Mutating a nanobody against a Pseudomonas STAS-like domain

A surface that mixes hydrocarbon side chains with carboxylates, hydroxyls and amides poses a chemical problem: a binder must cover the nonpolar parts without stripping water from polar groups it cannot pair with. The site considered here, on a STAS-like domain-containing protein from Pseudomonas, presents such a mixture across helices, strands and loops. The binder is a nanobody of 114 residues. All structures and binding outcomes below are computed, and none is measured in an assay.

Target sequence: MNAMTIYVAKDFTRMPCVRNREDGKNSGEEFRDEILLPALRTNDQVVVDLDGVLSLGSSFLEEAFGGLVRKGYFTAKELGAKLVLKFQLASYVEETWGYIKIARKES

Starting nanobody: QVQLVESGGGLVQVGGSLRLSCVVSGSKFRFQSVGWYRQAPGKRREMVADILNNGKTNYAGSVKGRFTISRDNAKKTSYLQMNNVKPEDTGVYYCRLDPAKSYWGQGTQVTVSS

The predicted pose of the binder on its target:
């Protein structure tokens, strides 16, 4: 069993606030497609550590994490088994899991 | 912004060896799979080998046992060691990063002479 930790502040951006590539650099869409999804596909567990970010946007979180379900890459159940979220503010972790659990695959 | 630069191509004799390199810019390399592809004149681009972010490798049947793919995450580089080369290995070799949106290099020419 193998694991990978993604340090968002160090590996991607200290300002994860943008939803889509068309809205700006370092978007939730970019993070999902280029970091998070590749990590999830090749590791049994992926830890996403948000500590150290200077701000954290709901649209980033919904696109990066809810978007995994909406785009049909993973189910919420699969993510529960594979994904660990770490952040000093538990409410953001709870919010993110909320996005994952309510998301529905888009047709 | 991601850039990939292949190097190490050239002329090599049948049965010889050649090592290709693919240097990747950007901080995302350690999360991404690297693939090597080749295109011979008049043919479609075909997969040669890939190496996943966890180190697992896959090879096309035509090169298995002769080619070895590797990666060095500290140098953000993938290598393709080509041993016992054959004329059918001639072509332009490309590296590719394989997230949901693929990035390609410009290619390096390998020519196998008899």
């Amino acid at each position: 069993m193998n694991a990978m930790t993604i340090y968002v502040a160090k590996d991607f951006t200290r300002m994860p606030c943008v939803r889509n590539r068309e809205d700006g650099k370092n978007s939730g869409e970019e993070f999902r497609d280029e970091i998070l999804l590749p990590a999830l596909r090749t590791n049994d567990q992926v830890v996403v550590d948000l500590d150290g970010v200077l701000s954290l946007g709901s649209s980033f979180l919904e696109e990066a994490f809810g978007g995994l379900v909406r785009k049909g890459y993973f189910t919420a159940k699969e993510l529960g088994a594979k994904l660990v979220l770490k952040f000093q503010l538990a409410s953001y972790v709870e919010e993110t899991w909320g996005y994952i659990k309510i998301a529905r695959k888009e047709s | 912004q991601v850039q990939l630069v292949e190097s190490g191509g050239g002329l090599v004799q049948v049965g010889g060896s050649l090592r290709l390199s693919c240097v990747v810019s950007g901080s995302k390399f350690r999360f991404q799979s690297v693939g090597w592809y080749r295109q011979a004149p008049g043919k479609r681009r075909e997969m040669v080998a890939d190496i996943l972010n966890n180190g697992k490798t896959n090879y096309a049947g035509s090169v298995k046992g002769r080619f070895t793919i590797s990666r060095d995450n500290a140098k953000k580089t993938s290598y393709l060691q080509m041993n016992n080369v054959k004329p059918e290995d001639t072509g332009v070799y490309y590296c590719r990063l394989d997230p949901a949106k693929s990035y390609w290099g410009q290619g390096t020419q390998v020519t196998v002479s008899s």

Numbering is sequential along each chain and follows no antibody scheme. Mutations are always in the nanobody, and each mutant is compared with the baseline, the best design so far. The first baseline is the starting nanobody, whose position on the target is uncertain.

Mutant 1. Changing asparagine 53 to tyrosine, in CDR2, is predicted to weaken binding. A small amide gives way to a bulky phenol, but neither design is placed reliably enough for contacts to explain the loss.

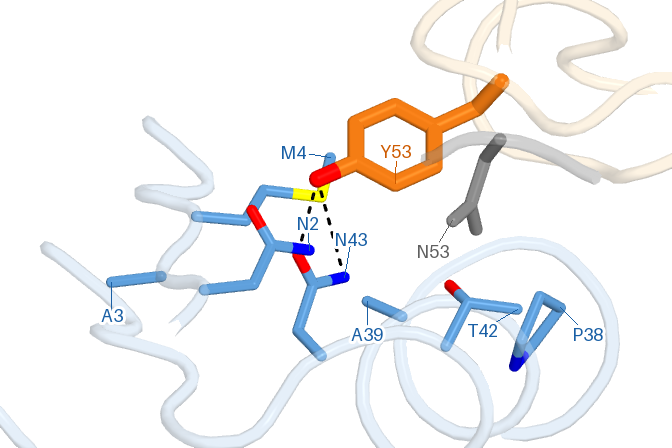
Asparagine 53 to tyrosine near target Met4, Pro38 and Thr42, with the old side chain gray, the new one orange and target residues blue. Each close-up shows one of several predicted models, with close polar atoms joined by dashes; some don't hold up in repeat predictions, and the text doesn't count them.

Mutant 2. For phenylalanine 31 to tyrosine in CDR1, together with asparagine 53 to lysine, the computed verdict is an impaired binder. One mutation adds a hydroxyl and the other a positive charge. Their effects cannot be separated, and the binding geometry remains unresolved.

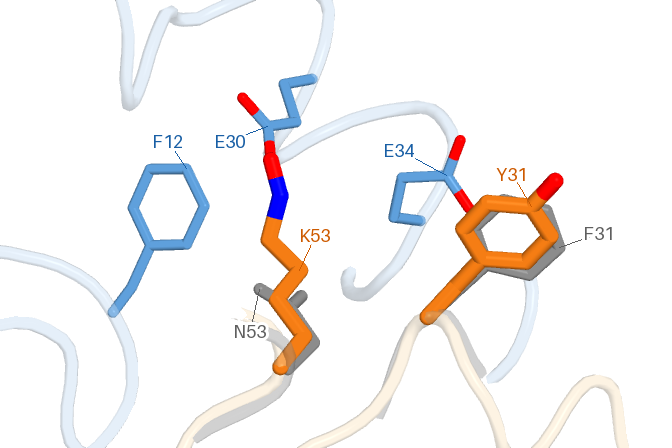
Phenylalanine 31 to tyrosine and asparagine 53 to lysine, with the baseline overlaid on the mutant's pose and target Phe12, Glu30 and Glu34 drawn.

Mutant 3. Alanine 100 to valine, in CDR3, leaves the predicted interaction about the same. The two extra methyl groups bring no evident benefit or settled placement, so alanine stays.

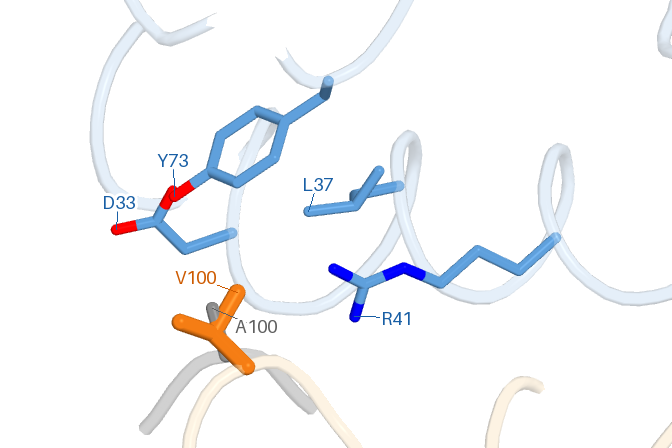
Alanine 100 to valine, with target Asp33, Leu37, Arg41 and Tyr73.

Mutant 4. If the nanobody is mutated from asparagine 53 to histidine, it is expected to bind less strongly. Imidazole can also form hydrogen bonds, so polarity alone seems insufficient here, although there are no trustworthy contacts to consult.

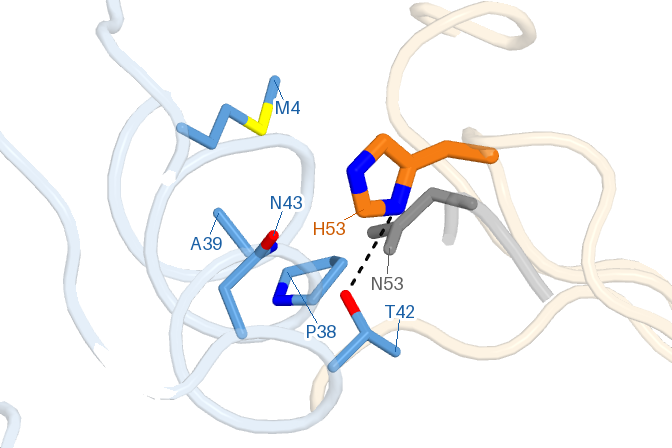
Asparagine 53 to histidine, with target Met4, Pro38, Thr42 and Asn43.

Mutant 5. The asparagine 53 to threonine variant is modelled as a poorer binder. Threonine is small and polar, which argues against bulk as the sole difficulty. With the complex still ill defined, the starting nanobody remains the baseline.

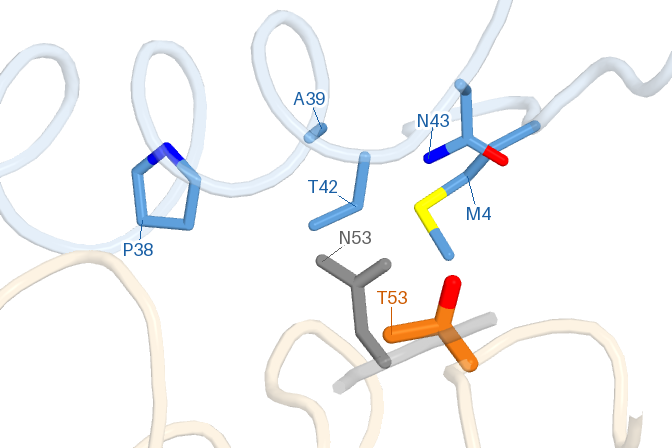
Asparagine 53 to threonine, with target Met4, Pro38, Thr42 and Asn43.

Mutant 6. Tyrosine 103 to lysine, in CDR3, strengthens the predicted interaction and is carried forward. The nanobody now adopts a definite position on the target, yet Lys103 makes no consistent contact with it. The contacts therefore do not explain the gain, which may be indirect.

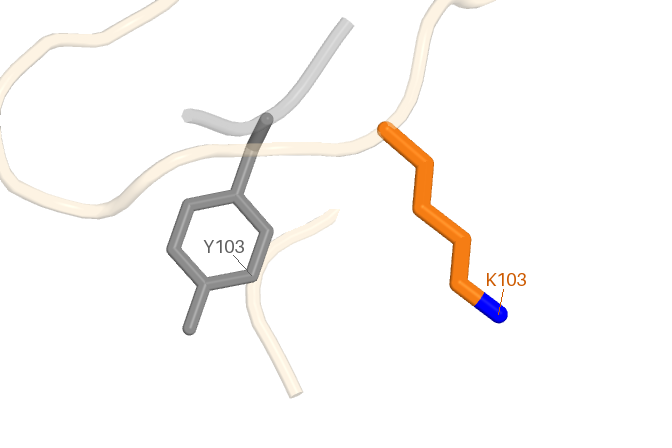
Tyrosine 103 to lysine, with the baseline overlaid on the mutant's pose and no target residue near enough to draw.

Mutant 7. With phenylalanine 31 to asparagine, the nanobody is predicted to bind far less strongly. In the baseline, the ring lies against the target's Met4, Ile6, Asp11 and Ile35, a largely hydrophobic patch joining strand and helix. A small amide probably covers it poorly, and the mutant cannot be placed with confidence.

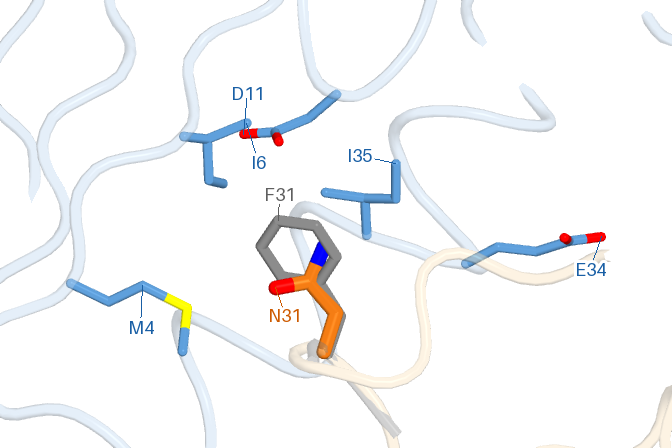
Phenylalanine 31 to asparagine, overlaid on the baseline's pose beside target Met4, Ile6, Asp11 and Ile35.

Mutant 8. For phenylalanine 31 to histidine, the computed verdict is a severely impaired binder. The binding geometry again becomes uncertain. Histidine keeps a flat ring, but a smaller, polar one, presumably ill suited to the target's methionine and isoleucines.

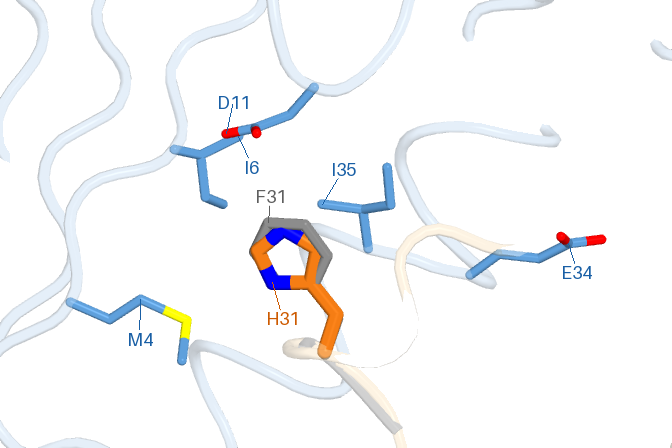
Phenylalanine 31 to histidine, overlaid on the baseline's pose beside target Met4, Ile6, Asp11 and Ile35.

Mutant 9. Combining asparagine 53 to histidine with proline 99 to asparagine, in CDR3, greatly weakens the predicted interaction. In the baseline, Asn53 hydrogen-bonds to the target's Thr42 and Pro38 backbone, while Pro99 rests against that same target proline. The mutant has no dependable placement. Histidine was already unfavorable alone, so the part played by position 99 is unknown.

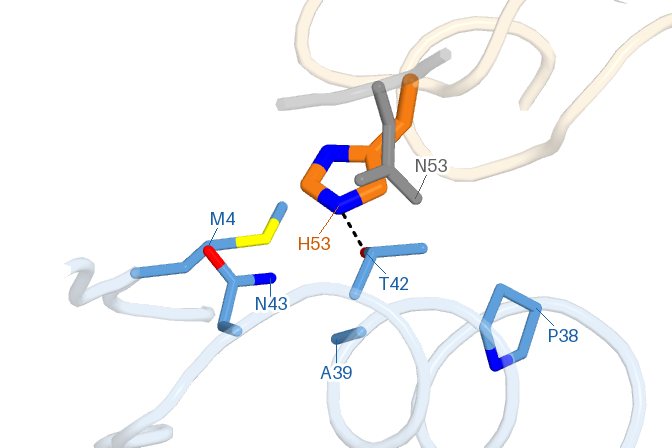
Asparagine 53 to histidine, with target Pro38, Ala39, Thr42 and Asn43.

Mutant 10. Given asparagine 53 to leucine, the nanobody is expected to bind much less strongly. Leucine roughly matches asparagine in shape but cannot make its side-chain hydrogen bonds. The loss of a defined complex suggests that the bonds to target Pro38 and Thr42 matter.

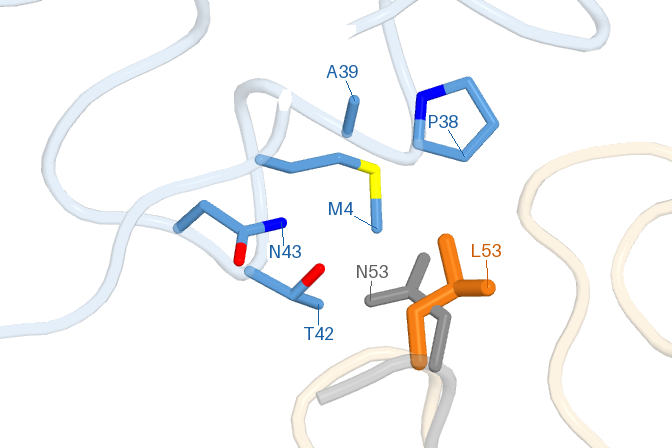
Asparagine 53 to leucine, overlaid on the baseline's pose beside target Pro38, Thr42 and Asn43.

Mutant 11. The phenylalanine 31 to leucine variant is modelled as a far poorer binder. Hydrophobicity is retained, yet the placement becomes unreliable. The patch around target Met4, Ile6 and Ile35 appears to favor the breadth and flatness of a phenyl ring as well.

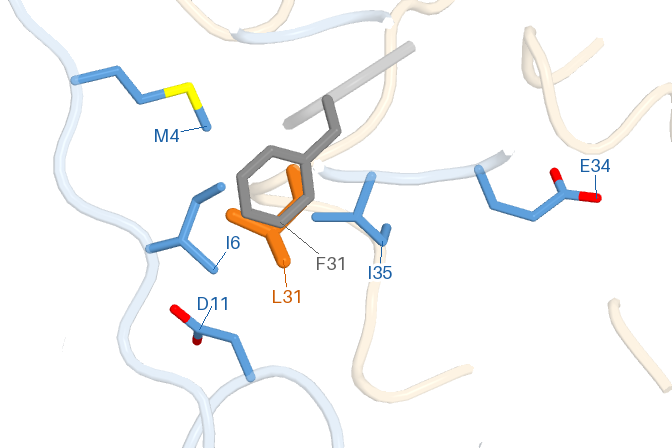
Phenylalanine 31 to leucine, with target Met4, Ile6, Asp11 and Ile35.

Mutant 12. Phenylalanine 31 to valine, paired with asparagine 53 to phenylalanine, sharply weakens the predicted interaction. The pair removes both the ring over target Ile35 and the amide beside target Thr42, leaving the complex unresolved. Either mutation, or both, could be responsible.

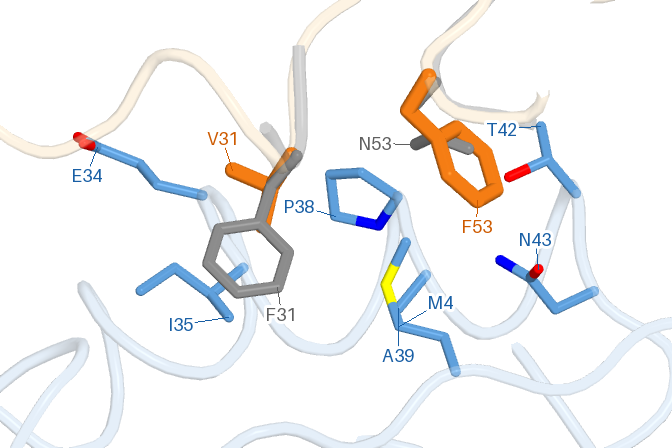
Phenylalanine 31 to valine and asparagine 53 to phenylalanine, overlaid on the baseline's pose beside target Met4, Ile35, Pro38 and Thr42.

Mutant 13. Changing asparagine 53 to isoleucine is predicted to make binding far weaker. No clear binding position survives. Like leucine, this hydrocarbon side chain offers no polar partner to the target's Pro38 backbone or Thr42, a plausible reason for the loss.

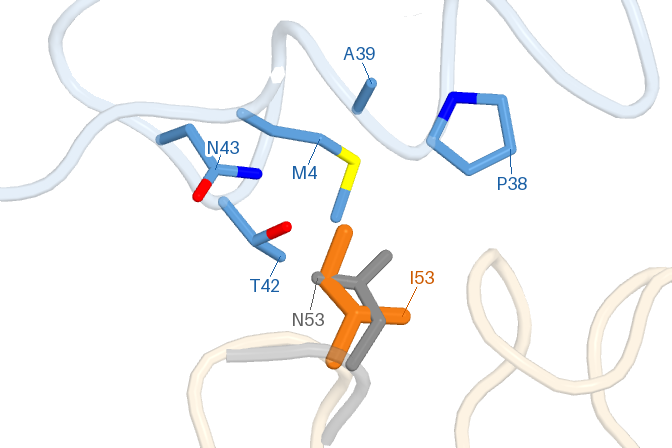
Asparagine 53 to isoleucine, overlaid on the baseline's pose beside target Pro38, Thr42 and Asn43.

Mutant 14. For lysine 28 to tyrosine, in CDR1, the computed verdict is a greatly improved binder. Lysine lies against target Phe12 and Ile35 and forms salt bridges with Glu30 and Glu34. Tyrosine contacts all four and hydrogen-bonds to Glu30, while the nanobody's Asn53 gains contact with target Met4. Exposed salt bridges often contribute little, so a ring that covers more surface and keeps a polar link may be the better trade. This mutant becomes the baseline.

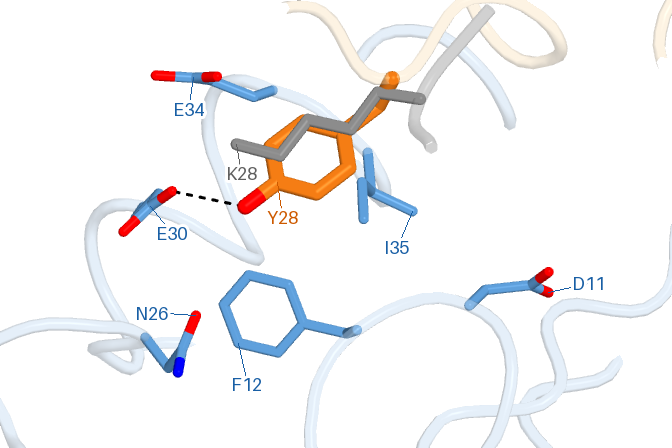
Lysine 28 to tyrosine, with target Phe12, Glu30, Glu34 and Ile35.

Mutant 15. On this baseline, phenylalanine 31 to histidine greatly weakens the predicted interaction. Even with Tyr28 present, the nanobody loses its defined placement, so the added tyrosine apparently cannot compensate for a polar ring against target Met4, Ile6 and Ile35.

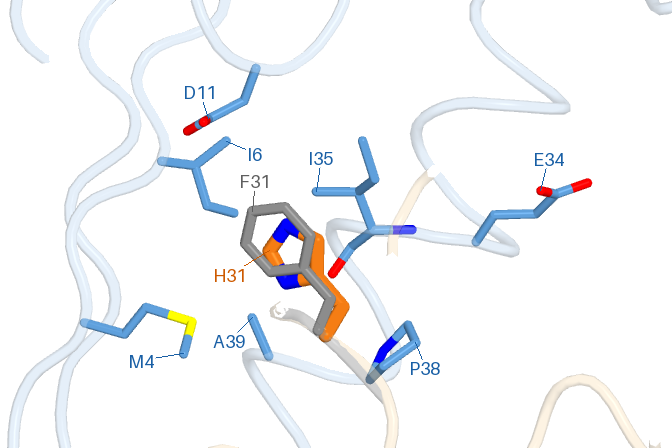
Phenylalanine 31 to histidine, overlaid on the baseline's pose beside target Met4, Ile6, Ile35 and Pro38.

Mutant 16. With arginine 30 to lysine and serine 33 to asparagine, both in CDR1, the nanobody is expected to bind more strongly. Lysine preserves arginine's salt bridge to target Asp11 and its hydrogen bond to the Thr5 backbone. Asn33 grazes target Thr42, whereas serine had no lasting contact. The nanobody's Leu52, Asn53 and Asn54 now press against Thr42, although Asn53 loses its hydrogen bond to it. This closer fit may explain the gain, but neither mutation can be credited alone. Both are carried forward.

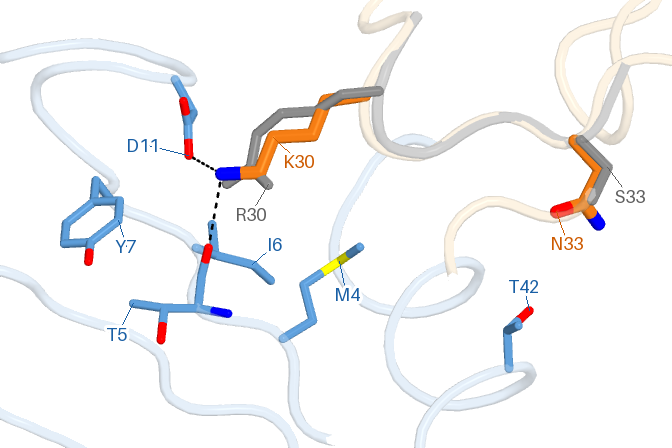
Arginine 30 to lysine and serine 33 to asparagine, with target Thr5, Asp11 and Thr42.

Mutant 17. The tyrosine 28 to isoleucine variant is modelled as a poorer binder. Isoleucine keeps only the contact with target Ile35, giving up Phe12, both glutamates and the hydrogen bond. The nanobody's Asn53 trades its packing against target Thr42 for a hydrogen bond. A short hydrocarbon evidently lacks tyrosine's reach and polar tip.

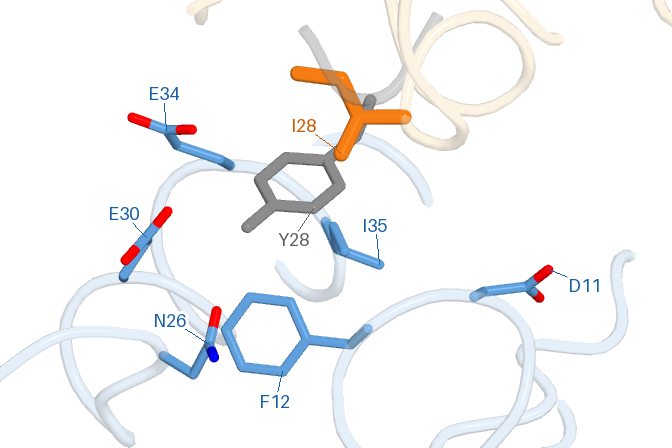
Tyrosine 28 to isoleucine, with target Phe12, Glu30, Glu34 and Ile35.

Mutant 18. Asparagine 33 to leucine, together with asparagine 54 to leucine in CDR2, severely weakens the predicted interaction. In the baseline, Asn33 only brushes target Thr42, while Asn54 rests on it and hydrogen-bonds to its backbone. The mutant's position is uncertain. Losing that bond is a plausible cause, but the mutations are not tested separately.

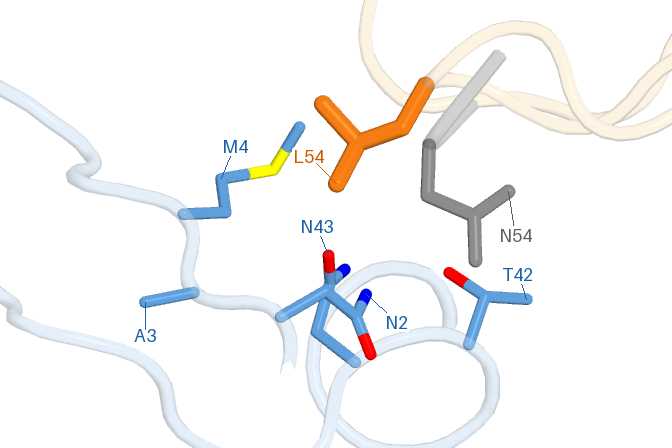
Asparagine 54 to leucine, with target Asn2, Met4, Thr42 and Asn43.

Mutant 19. If phenylalanine 31 to valine is introduced alone, the nanobody is predicted to bind less strongly. Valine keeps target Met4 and Ile35 and gains Pro38, but loses Ile6 and Asp11, probably because it is too short to span the patch. The nanobody's Lys30 gains contact with target Met4, while Tyr28 no longer lies against target Glu30. The baseline is unchanged.

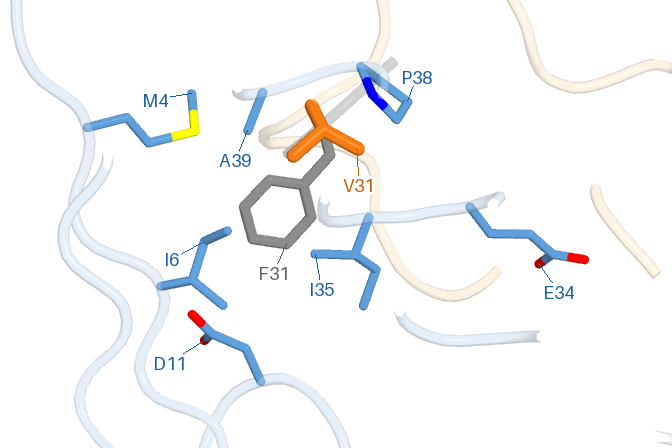
Phenylalanine 31 to valine, with target Met4, Ile6, Asp11, Ile35 and Pro38.

The best design overall is mutant 16, which carries Tyr28, Lys30, Asn33 and Lys103. Its predicted binding is far better than that of the starting nanobody, although its modelled interface is only moderately certain.

Final nanobody: QVQLVESGGGLVQVGGSLRLSCVVSGSYFKFQNVGWYRQAPGKRREMVADILNNGKTNYAGSVKGRFTISRDNAKKTSYLQMNNVKPEDTGVYYCRLDPAKSKWGQGTQVTVSS

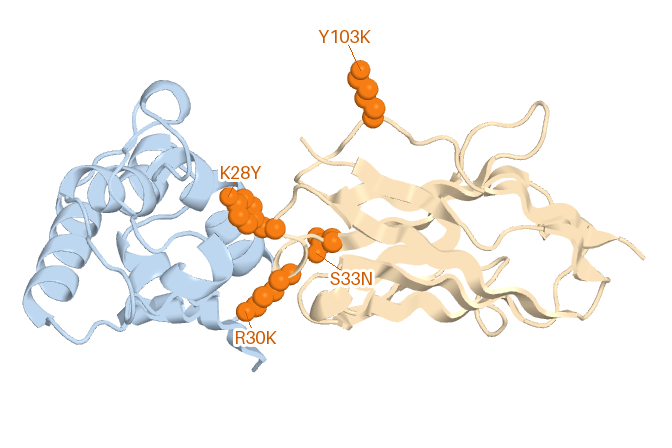
The final complex, with the target pale blue, the nanobody pale orange and side chains that differ from the start as orange spheres.

Against this target, the predictions favor two aromatic residues in CDR1. Phe31 covers the target's Met4, Ile6, Asp11 and Ile35, and Tyr28 spans its Phe12, Glu30, Glu34 and Ile35, with a hydrogen bond to Glu30. Between them, a positive side chain at position 30 pairs with target Asp11 and bonds to the Thr5 backbone.

In CDR2, the predictions favor small amides. Asn53 hydrogen-bonds to the target's Pro38 backbone and Asn43, and Asn54 to its Thr42 backbone, with Leu52 also resting on Thr42. From CDR3, Pro99 meets target Pro38, while Lys103 is favored over tyrosine for reasons the contacts do not reveal. The predictions argue against smaller or more polar residues at position 31, a short aliphatic residue at 28, every tested replacement of Asn53, and paired leucines at 33 and 54.